Fitting an Antibody Fv to a Fusobacterium ACT Domain-Containing Protein

The surface covered by this antibody spans helices, strands and loops of an ACT domain-containing protein from Fusobacterium. It mixes basic and acidic side chains with aromatic and aliphatic ones.

The target sequence, which may be one domain of the protein: MTTLYIKARYTPWTLSRLMGLTSRLGILIRNISLDVEEKDSTISISFEEELSKSTHLKKQIERLVDVFEVKEA

The starting heavy-chain and light-chain variable domains: VH: QVQLVQSGAEVKKPGASVKVSCKASGYTFTYGFIHWVRQAPGQRLEWMGWILPDGGYTRYSQKFQDRVTITRDTSTTTAYMELSSLRSEDTAVYYCALRDNYDEINALDIWGQGTMVTVSS VL: DIVMTQSPDSLAVSLGERATINCKSSQSLDDDDYGNYYLAWYQQKPGQPPNLLIYWATKRASGVPDRFSGSGSGTDFTLTISSLQAEDVAVYYCHQGYSVPQTFGGGTKVEIK

The predicted pose of the binder on its target:
């Protein structure tokens, strides 16, 4: 079980962008949550995948222009 | 009334550093992103990075990551871009620009007037 | 890095005629399922900073005349000036705001024929 904690600027498209990345990689999400604080969001995504796929997803999320930070638990 | 006013033109020698200021007014400074974009004479616009003044988060173009530092002072509503180890190819106009997310415009809608930095030996 | 390729490099158009500028990205600027593209167009006149014209590929920024329109999807985008005016002489840039580093096209200089 891998969980990524993502801090990003909240926009109408933030969550859909993240879902698109997970979908393109074929990642089966076990849990997702969104917590919005003014114009910022904290998003958690939990999934089971190989380390290489998890690392790739994390790097792709980090390249998104509205993403401030990605942490792995 | 949203406005970004930059510091004046600078002439530097190779190996020096330059720090350009960008004074913001007419909006809540801690909310919007301040981007830095440069343009060498006759060349395309080149994105350098951004800062979110709330929290001081930054993102940099990998090209500049070793040499650029973007900072802010929330008490003076001013952002700064410092570029070190200057080379002649760093001769350019340096712009700051605001990305305001309140209106869901995900683009650079307010630009500073530009700061010419000339690097010559 | 997403490469933004503009064509043509320069364009001469008679007053009142249509100008068409193309921009191609090396990868999609959005998930096609949602159709929202992180693509903007800027106008830059000599000695001035860029001025935002179009964002989200198709939406005009405040104060931009109706003769400017943006279109396109996927990786292919177009800026159209339906009836060129003298004040439209400028260099036009496309810009992707999808991923870091953000990148600009090489520019298209529009002149009066």
């Amino acid at each position: 079980m891998t969980t990524l904690y993502i801090k990003a600027r909240y926009t109408p498209w933030t969550l859909s962008r993240l879902m698109g990345l997970t979908s393109r990689l074929g990642i089966l999400i076990r849990n997702i949550s969104l917590d919005v604080e003014e114009k910022d969001s904290t998003i958690s995504i939990s999934f089971e995948e190989e380390l290489s796929k998890s690392t790739h997803l994390k790097k792709q999320i980090e390249r998104l222009v509205d993403v401030f930070e990605v942490k792995e638990a | 009334q949203v406005q970004l006013v930059q510091s004046g033109a600078e002439v530097k020698k190779p190996g020096a550093s330059v720090k350009v200021s960008c004074k913001a007014s007419g909006y809540t400074f801690t909310y919007g992103f301040i981007h830095w974009v440069r343009q060498a004479p006759g060349q395309r616009l080149e994105w350098m990075g951004w800062i979110l003044p709330d929290g001081g988060y930054t993102r940099y173009s990998q090209k500049f990551q070793d040499r650029v530092t973007i900072t802010r002072d929330t008490s003076t509503t001013t952002a700064y871009m410092e570029l070190s180890s200057l080379r002649s190819e760093d001769t350019a106009v340096y712009y700051c620009a605001l990305r305001d997310n309140y209106d869901e415009i995900n683009a650079l809608d307010i630009w500073g007037q530009g700061t010419m930095v000339t690097v010559s030996s | 890095d997403i490469v933004m390729t503009q064509s043509p490099d320069s364009l001469a158009v008679s007053l009142g005629e249509r100008a068409t500028i193309n921009c191609k990205s090396s990868q999609s600027l959005d998930d096609d399922d949602y159709g929202n593209y992180y693509l903007a167009w800027y106008q830059q006149k000599p000695g001035q900073p860029p001025n935002l014209l179009i964002y989200w590929a198709t939406k005009r920024a405040s104060g931009v005349p109706d003769r400017f329109s943006g279109s396109g999807s996927g990786t292919d985008f177009t800026l159209t000036i339906s009836s060129l005016q003298a004040e439209d002489v400028a260099v036009y840039y496309c810009h992707q705001g999808y991923s870091v580093p953000q990148t600009f096209g090489g520019g298209t200089k529009v002149e009066i024929k």

Residues are numbered sequentially along each chain, not by an antibody convention. All structures and binding outcomes here are computed predictions, and none has been measured. Each variant is made from, and compared with, the best design so far, called the incumbent.

1. Changing heavy-chain tyrosine 31 to aspartate leaves predicted affinity about the same. Neither the starting design nor this CDR-H1 variant can be placed reliably on the target, so there are no contacts to interpret. The starting design remains the incumbent.

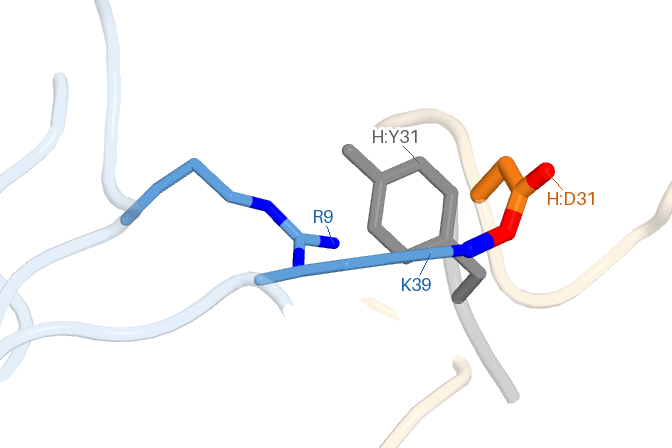
Heavy-chain tyrosine 31 to aspartate with target Arg9 and Lys39, showing the old side chain in gray, the new one in orange and target residues in blue. Throughout, dashed lines are the polar contacts of just the one model drawn; only those that persist from model to model count as bonds in the text.

2. With heavy-chain asparagine 101 to tyrosine, predicted affinity increases. A well-defined complex now emerges, in which this CDR-H3 tyrosine lies against target Arg9 and Lys39. Its backbone hydrogen-bonds to Arg9, and its side chain to target Asp40 and the Lys39 backbone. A broad ring with a polar tip plausibly anchors the loop among these long side chains. The variant becomes the incumbent.

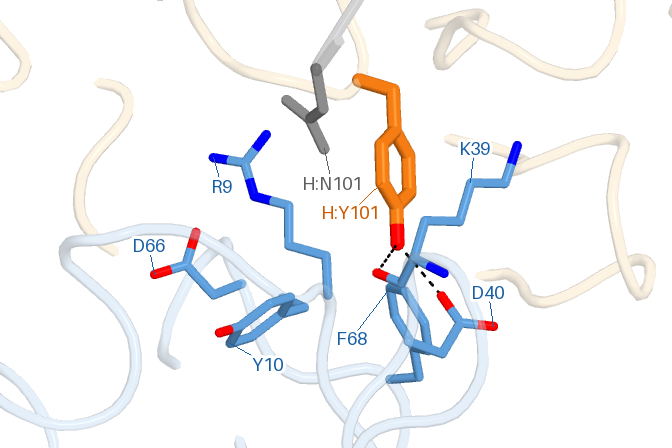
Heavy-chain asparagine 101 to tyrosine, with target Arg9, Tyr10, Lys39, Asp40, Asp66 and Phe68.

3. Light-chain valine 100 to tyrosine is computed to be unfavorable. The valine, in CDR-L3, rests against target Arg63, and its backbone hydrogen-bonds to that residue's backbone and side chain. With tyrosine the binding geometry becomes uncertain, perhaps because the larger ring hinders this close approach. Valine stays.

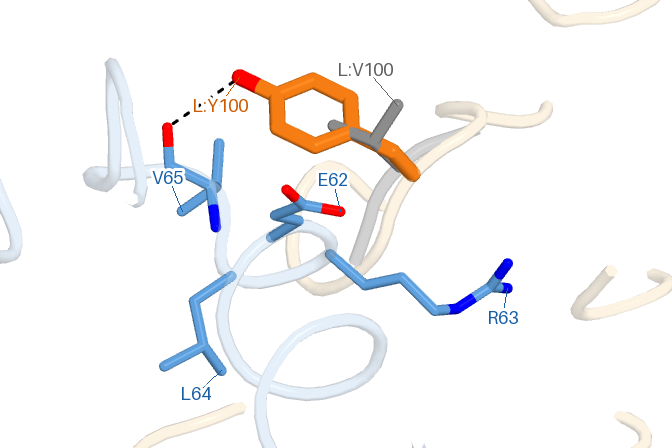
Light-chain valine 100 to tyrosine, with target Glu62, Arg63, Leu64 and Val65.

4. Heavy-chain aspartate 54 to tyrosine and light-chain serine 99 to tyrosine are together expected to enhance affinity. In CDR-H2, Asp54 forms a salt bridge with target Lys39 but sits near the like charge of target Asp40; tyrosine exchanges this arrangement for a hydrogen bond to Asp40. In CDR-L3, Tyr99 keeps the serine's contact with target Arg63 and also reaches Leu64.

Elsewhere, heavy-chain Arg99 gains a salt bridge with target Asp66, while heavy-chain Tyr101 loses its bond to Asp40. Relieved repulsion and wider packing may both help, but their shares cannot be separated. Both substitutions are carried forward.

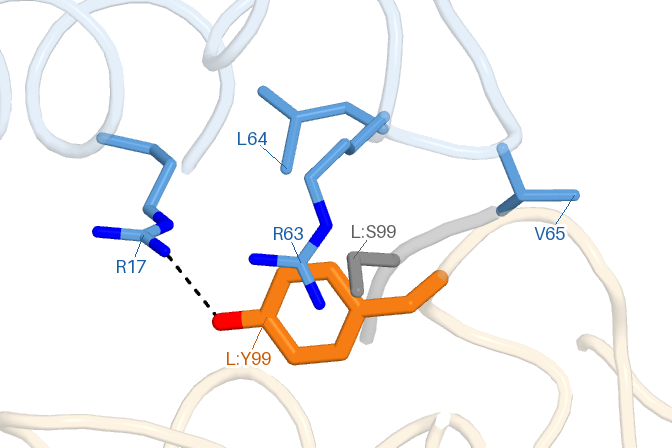
Light-chain serine 99 to tyrosine, with target Arg17, Arg63, Leu64 and Val65.

5. On changing heavy-chain asparagine 106 to aspartate, predicted affinity falls sharply. The CDR-H3 asparagine hydrogen-bonds to target Arg9, whereas the variant has no dependable placement. An acid might seem a natural partner for arginine, but target Asp66 is also nearby and may repel it. The neutral amide is retained.

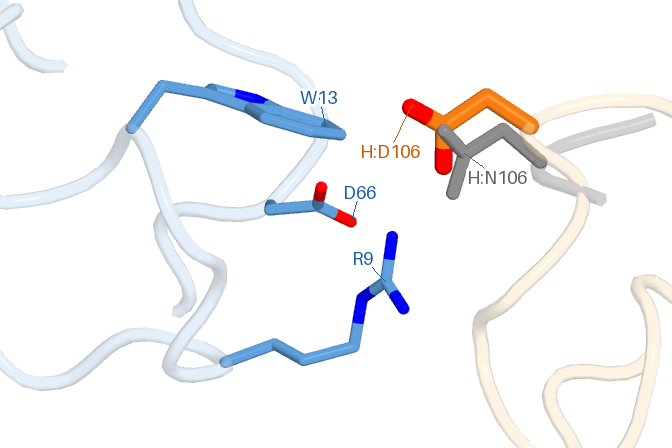
Heavy-chain asparagine 106 to aspartate, overlaid on the earlier design's pose, with target Arg9, Trp13 and Asp66.

6. Heavy-chain tyrosine 101 to leucine is far inferior by the score. The tyrosine contacts target Arg9, Lys39 and Phe68 and hydrogen-bonds to the Lys39 backbone; with leucine, no convincing complex is predicted. Hydrophobic bulk alone appears insufficient, suggesting a need for the flat ring, its hydroxyl or both. The incumbent stands.

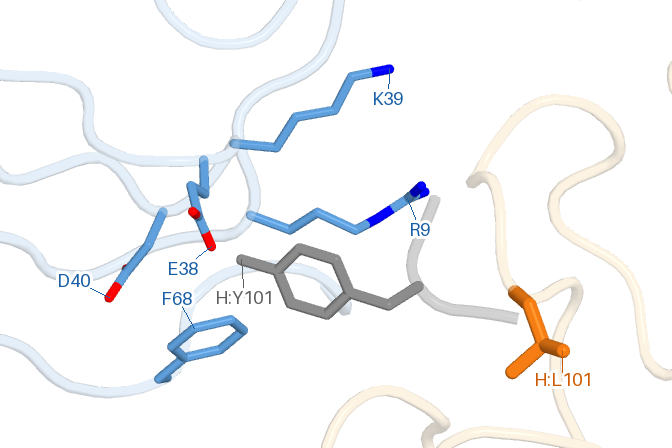
Heavy-chain tyrosine 101 to leucine, overlaid on the earlier design's pose, with target Arg9, Glu38, Lys39, Asp40 and Phe68.

7. Combining heavy-chain tyrosine 57 to phenylalanine with light-chain tyrosine 34 to serine decreases predicted affinity. In CDR-H2, phenylalanine preserves the contacts with target Phe68 and Glu69 and adds Lys7. In CDR-L1, serine still meets target Trp13 but no longer Ser16. Light-chain Tyr38 also loses its hydrogen bond to target Asp66. Thinner coverage of the target helix is a possible cause, although neither substitution is tested alone. Both are discarded.

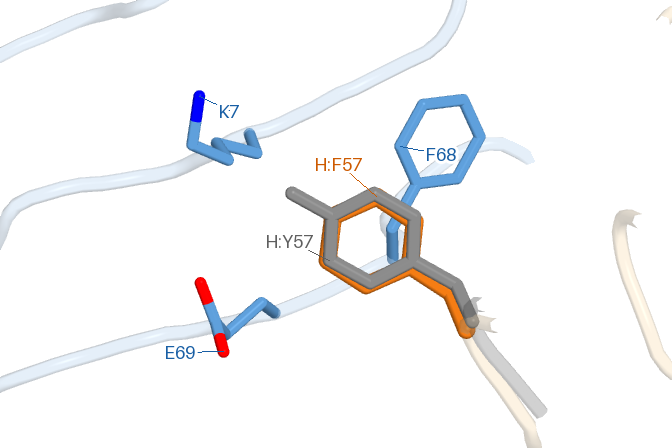
Heavy-chain tyrosine 57 to phenylalanine, with target Lys7, Phe68 and Glu69.

8. After light-chain aspartate 32 to asparagine, predicted affinity rises. The CDR-L1 aspartate has no consistent target partner, and the asparagine only grazes target Arg24. Light-chain Gln27 gains a hydrogen bond to target Arg63, while heavy-chain Tyr102 loses contact with target Lys39. These small changes do not clearly explain the gain. The variant is the new incumbent.

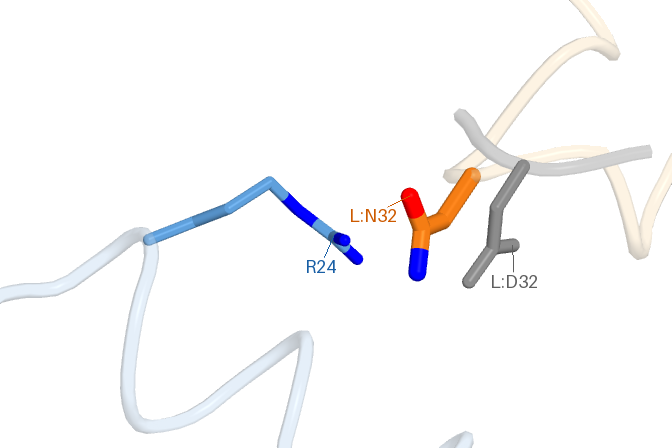
Light-chain aspartate 32 to asparagine, with target Arg24.

9. Light-chain tyrosine 34 to asparagine is expected to reduce affinity greatly. Tyrosine spans target Trp13 and Arg17 and hydrogen-bonds to Ser16, whereas asparagine reaches only Trp13. Light-chain Asp31 switches its salt bridge from target Arg24 to Arg17, and light-chain Tyr38 again loses its bond to target Asp66. Together with the serine variant, this suggests that a small polar residue cannot replace the ring along this helix. Tyrosine is kept.

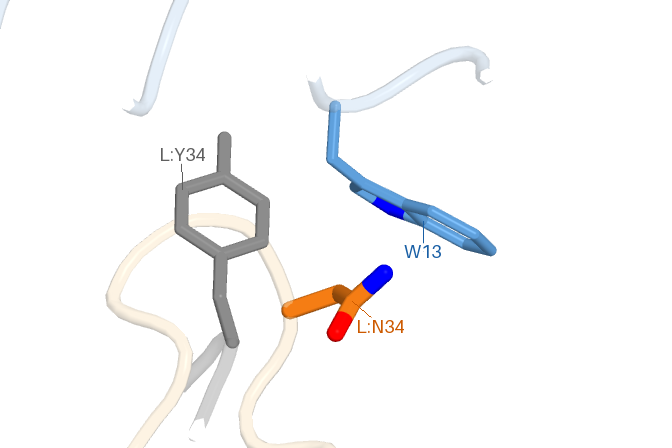
Light-chain tyrosine 34 to asparagine, with target Trp13 and the old binder overlaid on the new pose.

10. Light-chain tyrosine 98 to aspartate is computed to be roughly neutral. This CDR-L3 position trades packing against target Arg17 and Leu64 for a salt bridge with Arg17, while its backbone stays hydrogen-bonded to that of target Val65. The charge pair, perhaps aided by new light-chain contacts with target Trp13, seems to offset the lost ring. The incumbent keeps its tyrosine.

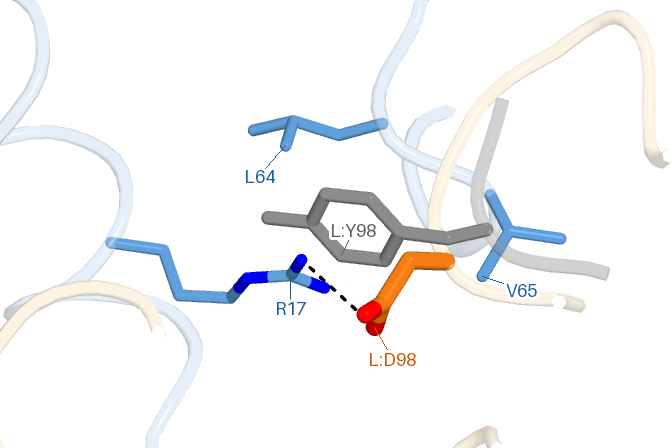
Light-chain tyrosine 98 to aspartate, with target Arg17, Leu64 and Val65.

11. With heavy-chain aspartate 103 to glutamate, predicted affinity decreases steeply. The CDR-H3 aspartate only brushes target Arg9. The longer glutamate forms a salt bridge with it, but also approaches the negative charge of target Asp66. Heavy-chain Arg99 loses its salt bridge to Asp66, and heavy-chain Arg59 and Tyr101 lose hydrogen bonds to the target backbone at Leu64 and Tyr10, respectively. The new charge pair apparently fails to repay this disruption, and the substitution is dropped.

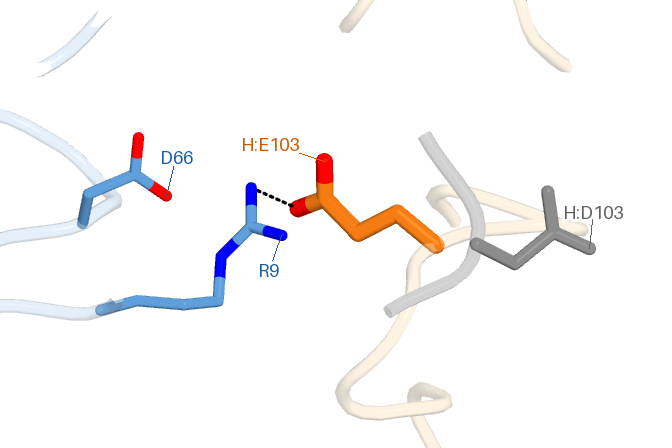
Heavy-chain aspartate 103 to glutamate, with target Arg9 and Asp66.

12. Heavy-chain tyrosine 31 to aspartate, applied to the current incumbent, is superior by the score. Tyrosine simply rests against target Lys39; aspartate preserves that contact and adds a salt bridge. Heavy-chain Tyr54 and Tyr102 gain packing against target Glu38 and Lys39, respectively. The same substitution makes no clear difference in variant 1, probably because a charge pair helps only once the rest of the interface holds its partners together. This time it is adopted.

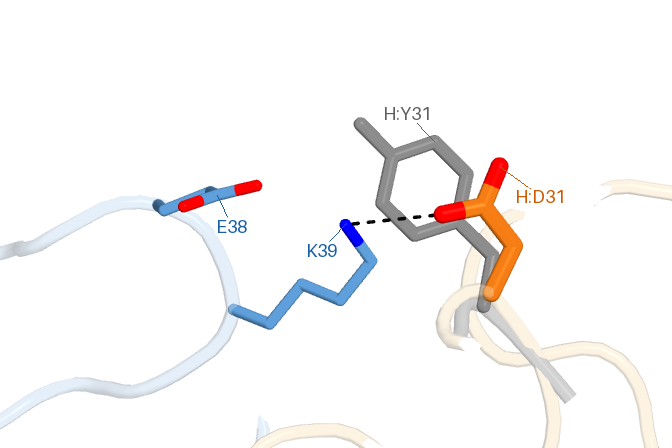
Heavy-chain tyrosine 31 to aspartate, with target Glu38 and Lys39.

13. Light-chain glutamine 102 to leucine is computed to be favorable. Both side chains contact target Val65 from CDR-L3, but leucine offers a nonpolar surface to this nonpolar partner, which may avoid the cost of burying an amide. Light-chain Tyr38 also gains a hydrogen bond to target Arg17. Leucine is carried forward.

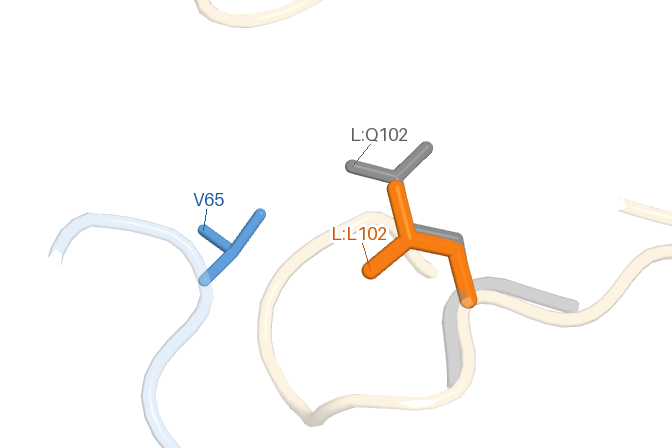
Light-chain glutamine 102 to leucine, with target Val65.

14. Heavy-chain phenylalanine 33 to glycine causes a large fall in predicted affinity. The CDR-H1 ring lies against target Arg9 and Phe68, while glycine makes no lasting contact. Heavy-chain Arg99 loses its salt bridge to target Asp66, and heavy-chain Tyr101 its hydrogen bonds to target Arg9 and Tyr10. The ring therefore seems to support neighboring interactions as well as its own, and it is retained.

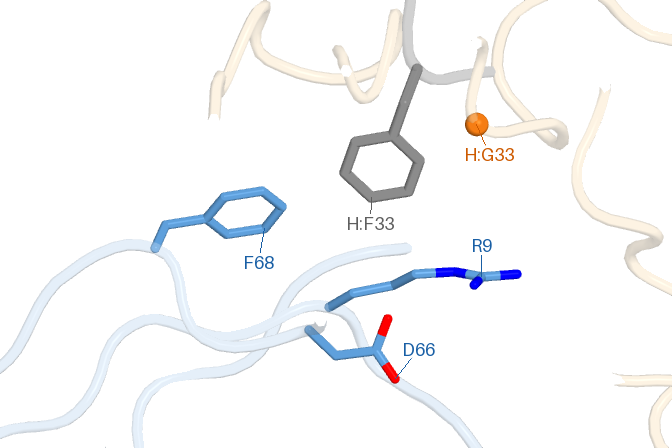
Heavy-chain phenylalanine 33 to glycine, with target Arg9, Asp66 and Phe68.

15. Heavy-chain aspartate 31 to glycine, paired with heavy-chain tyrosine 101 to proline, is computed to be strongly unfavorable. Glycine gives up the salt bridge with target Lys39. Proline, which has neither a hydroxyl nor a backbone amide hydrogen, loses the tyrosine's hydrogen bonds and only skims target Arg9, Thr11 and Trp13. The antibody shifts on the target, rearranging its CDR-H2 contacts. Either substitution could contribute, and neither is kept.

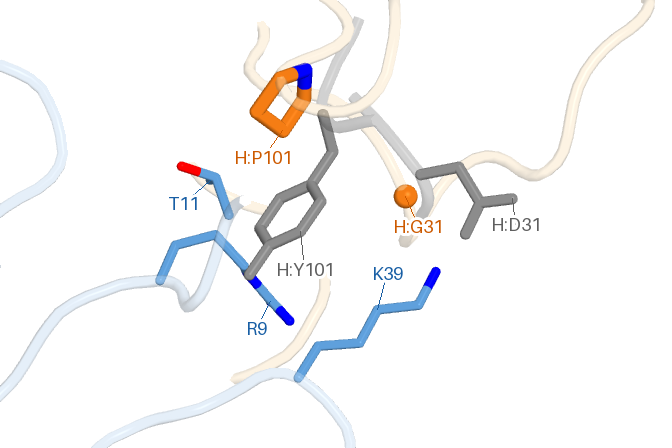
Heavy-chain tyrosine 101 to proline and aspartate 31 to glycine, with target Arg9, Thr11 and Lys39 and the old binder overlaid on the new pose.

The best design overall is variant 13, which has a confidently modelled interface and far higher predicted affinity than the start. It differs from the start by heavy-chain Asp31, Tyr54 and Tyr101 and light-chain Asn32, Tyr99 and Leu102.

Its sequence: VH: QVQLVQSGAEVKKPGASVKVSCKASGYTFTDGFIHWVRQAPGQRLEWMGWILPYGGYTRYSQKFQDRVTITRDTSTTTAYMELSSLRSEDTAVYYCALRDYYDEINALDIWGQGTMVTVSS VL: DIVMTQSPDSLAVSLGERATINCKSSQSLDDNDYGNYYLAWYQQKPGQPPNLLIYWATKRASGVPDRFSGSGSGTDFTLTISSLQAEDVAVYYCHQGYYVPLTFGGGTKVEIK

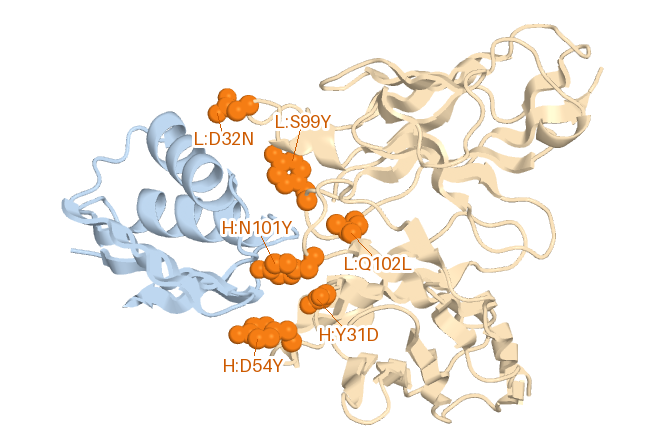
The whole final complex, with the target in pale blue, the binder in pale orange and side chains that differ from the start as orange spheres.

Around target Arg9, Lys39 and Phe68, the predictions favor aromatic side chains, especially heavy-chain Tyr101 and Phe33, with an aspartate at heavy-chain 31 to pair with Lys39. Along target Trp13, Ser16 and Arg17, they favor the reach of light-chain Tyr34. Target Arg63 to Val65 suits backbone hydrogen bonds and nonpolar packing from CDR-L3, with a compact valine at light-chain 100 and leucine at 102. Tyrosines at heavy-chain 54 and light-chain 99 are favored as a pair, and asparagine at light-chain 32 for unclear reasons, while light-chain 98 accepts tyrosine or aspartate.

The predictions disfavor removing the rings at heavy-chain 33 and 101 or light-chain 34, and adding one at light-chain 100. They also disfavor approaching target Arg9 with a new or longer acid at heavy-chain 106 or 103. Target Asp66 lies close by, and designs fare better when its bonds to heavy-chain Arg99 and light-chain Tyr38 stay intact.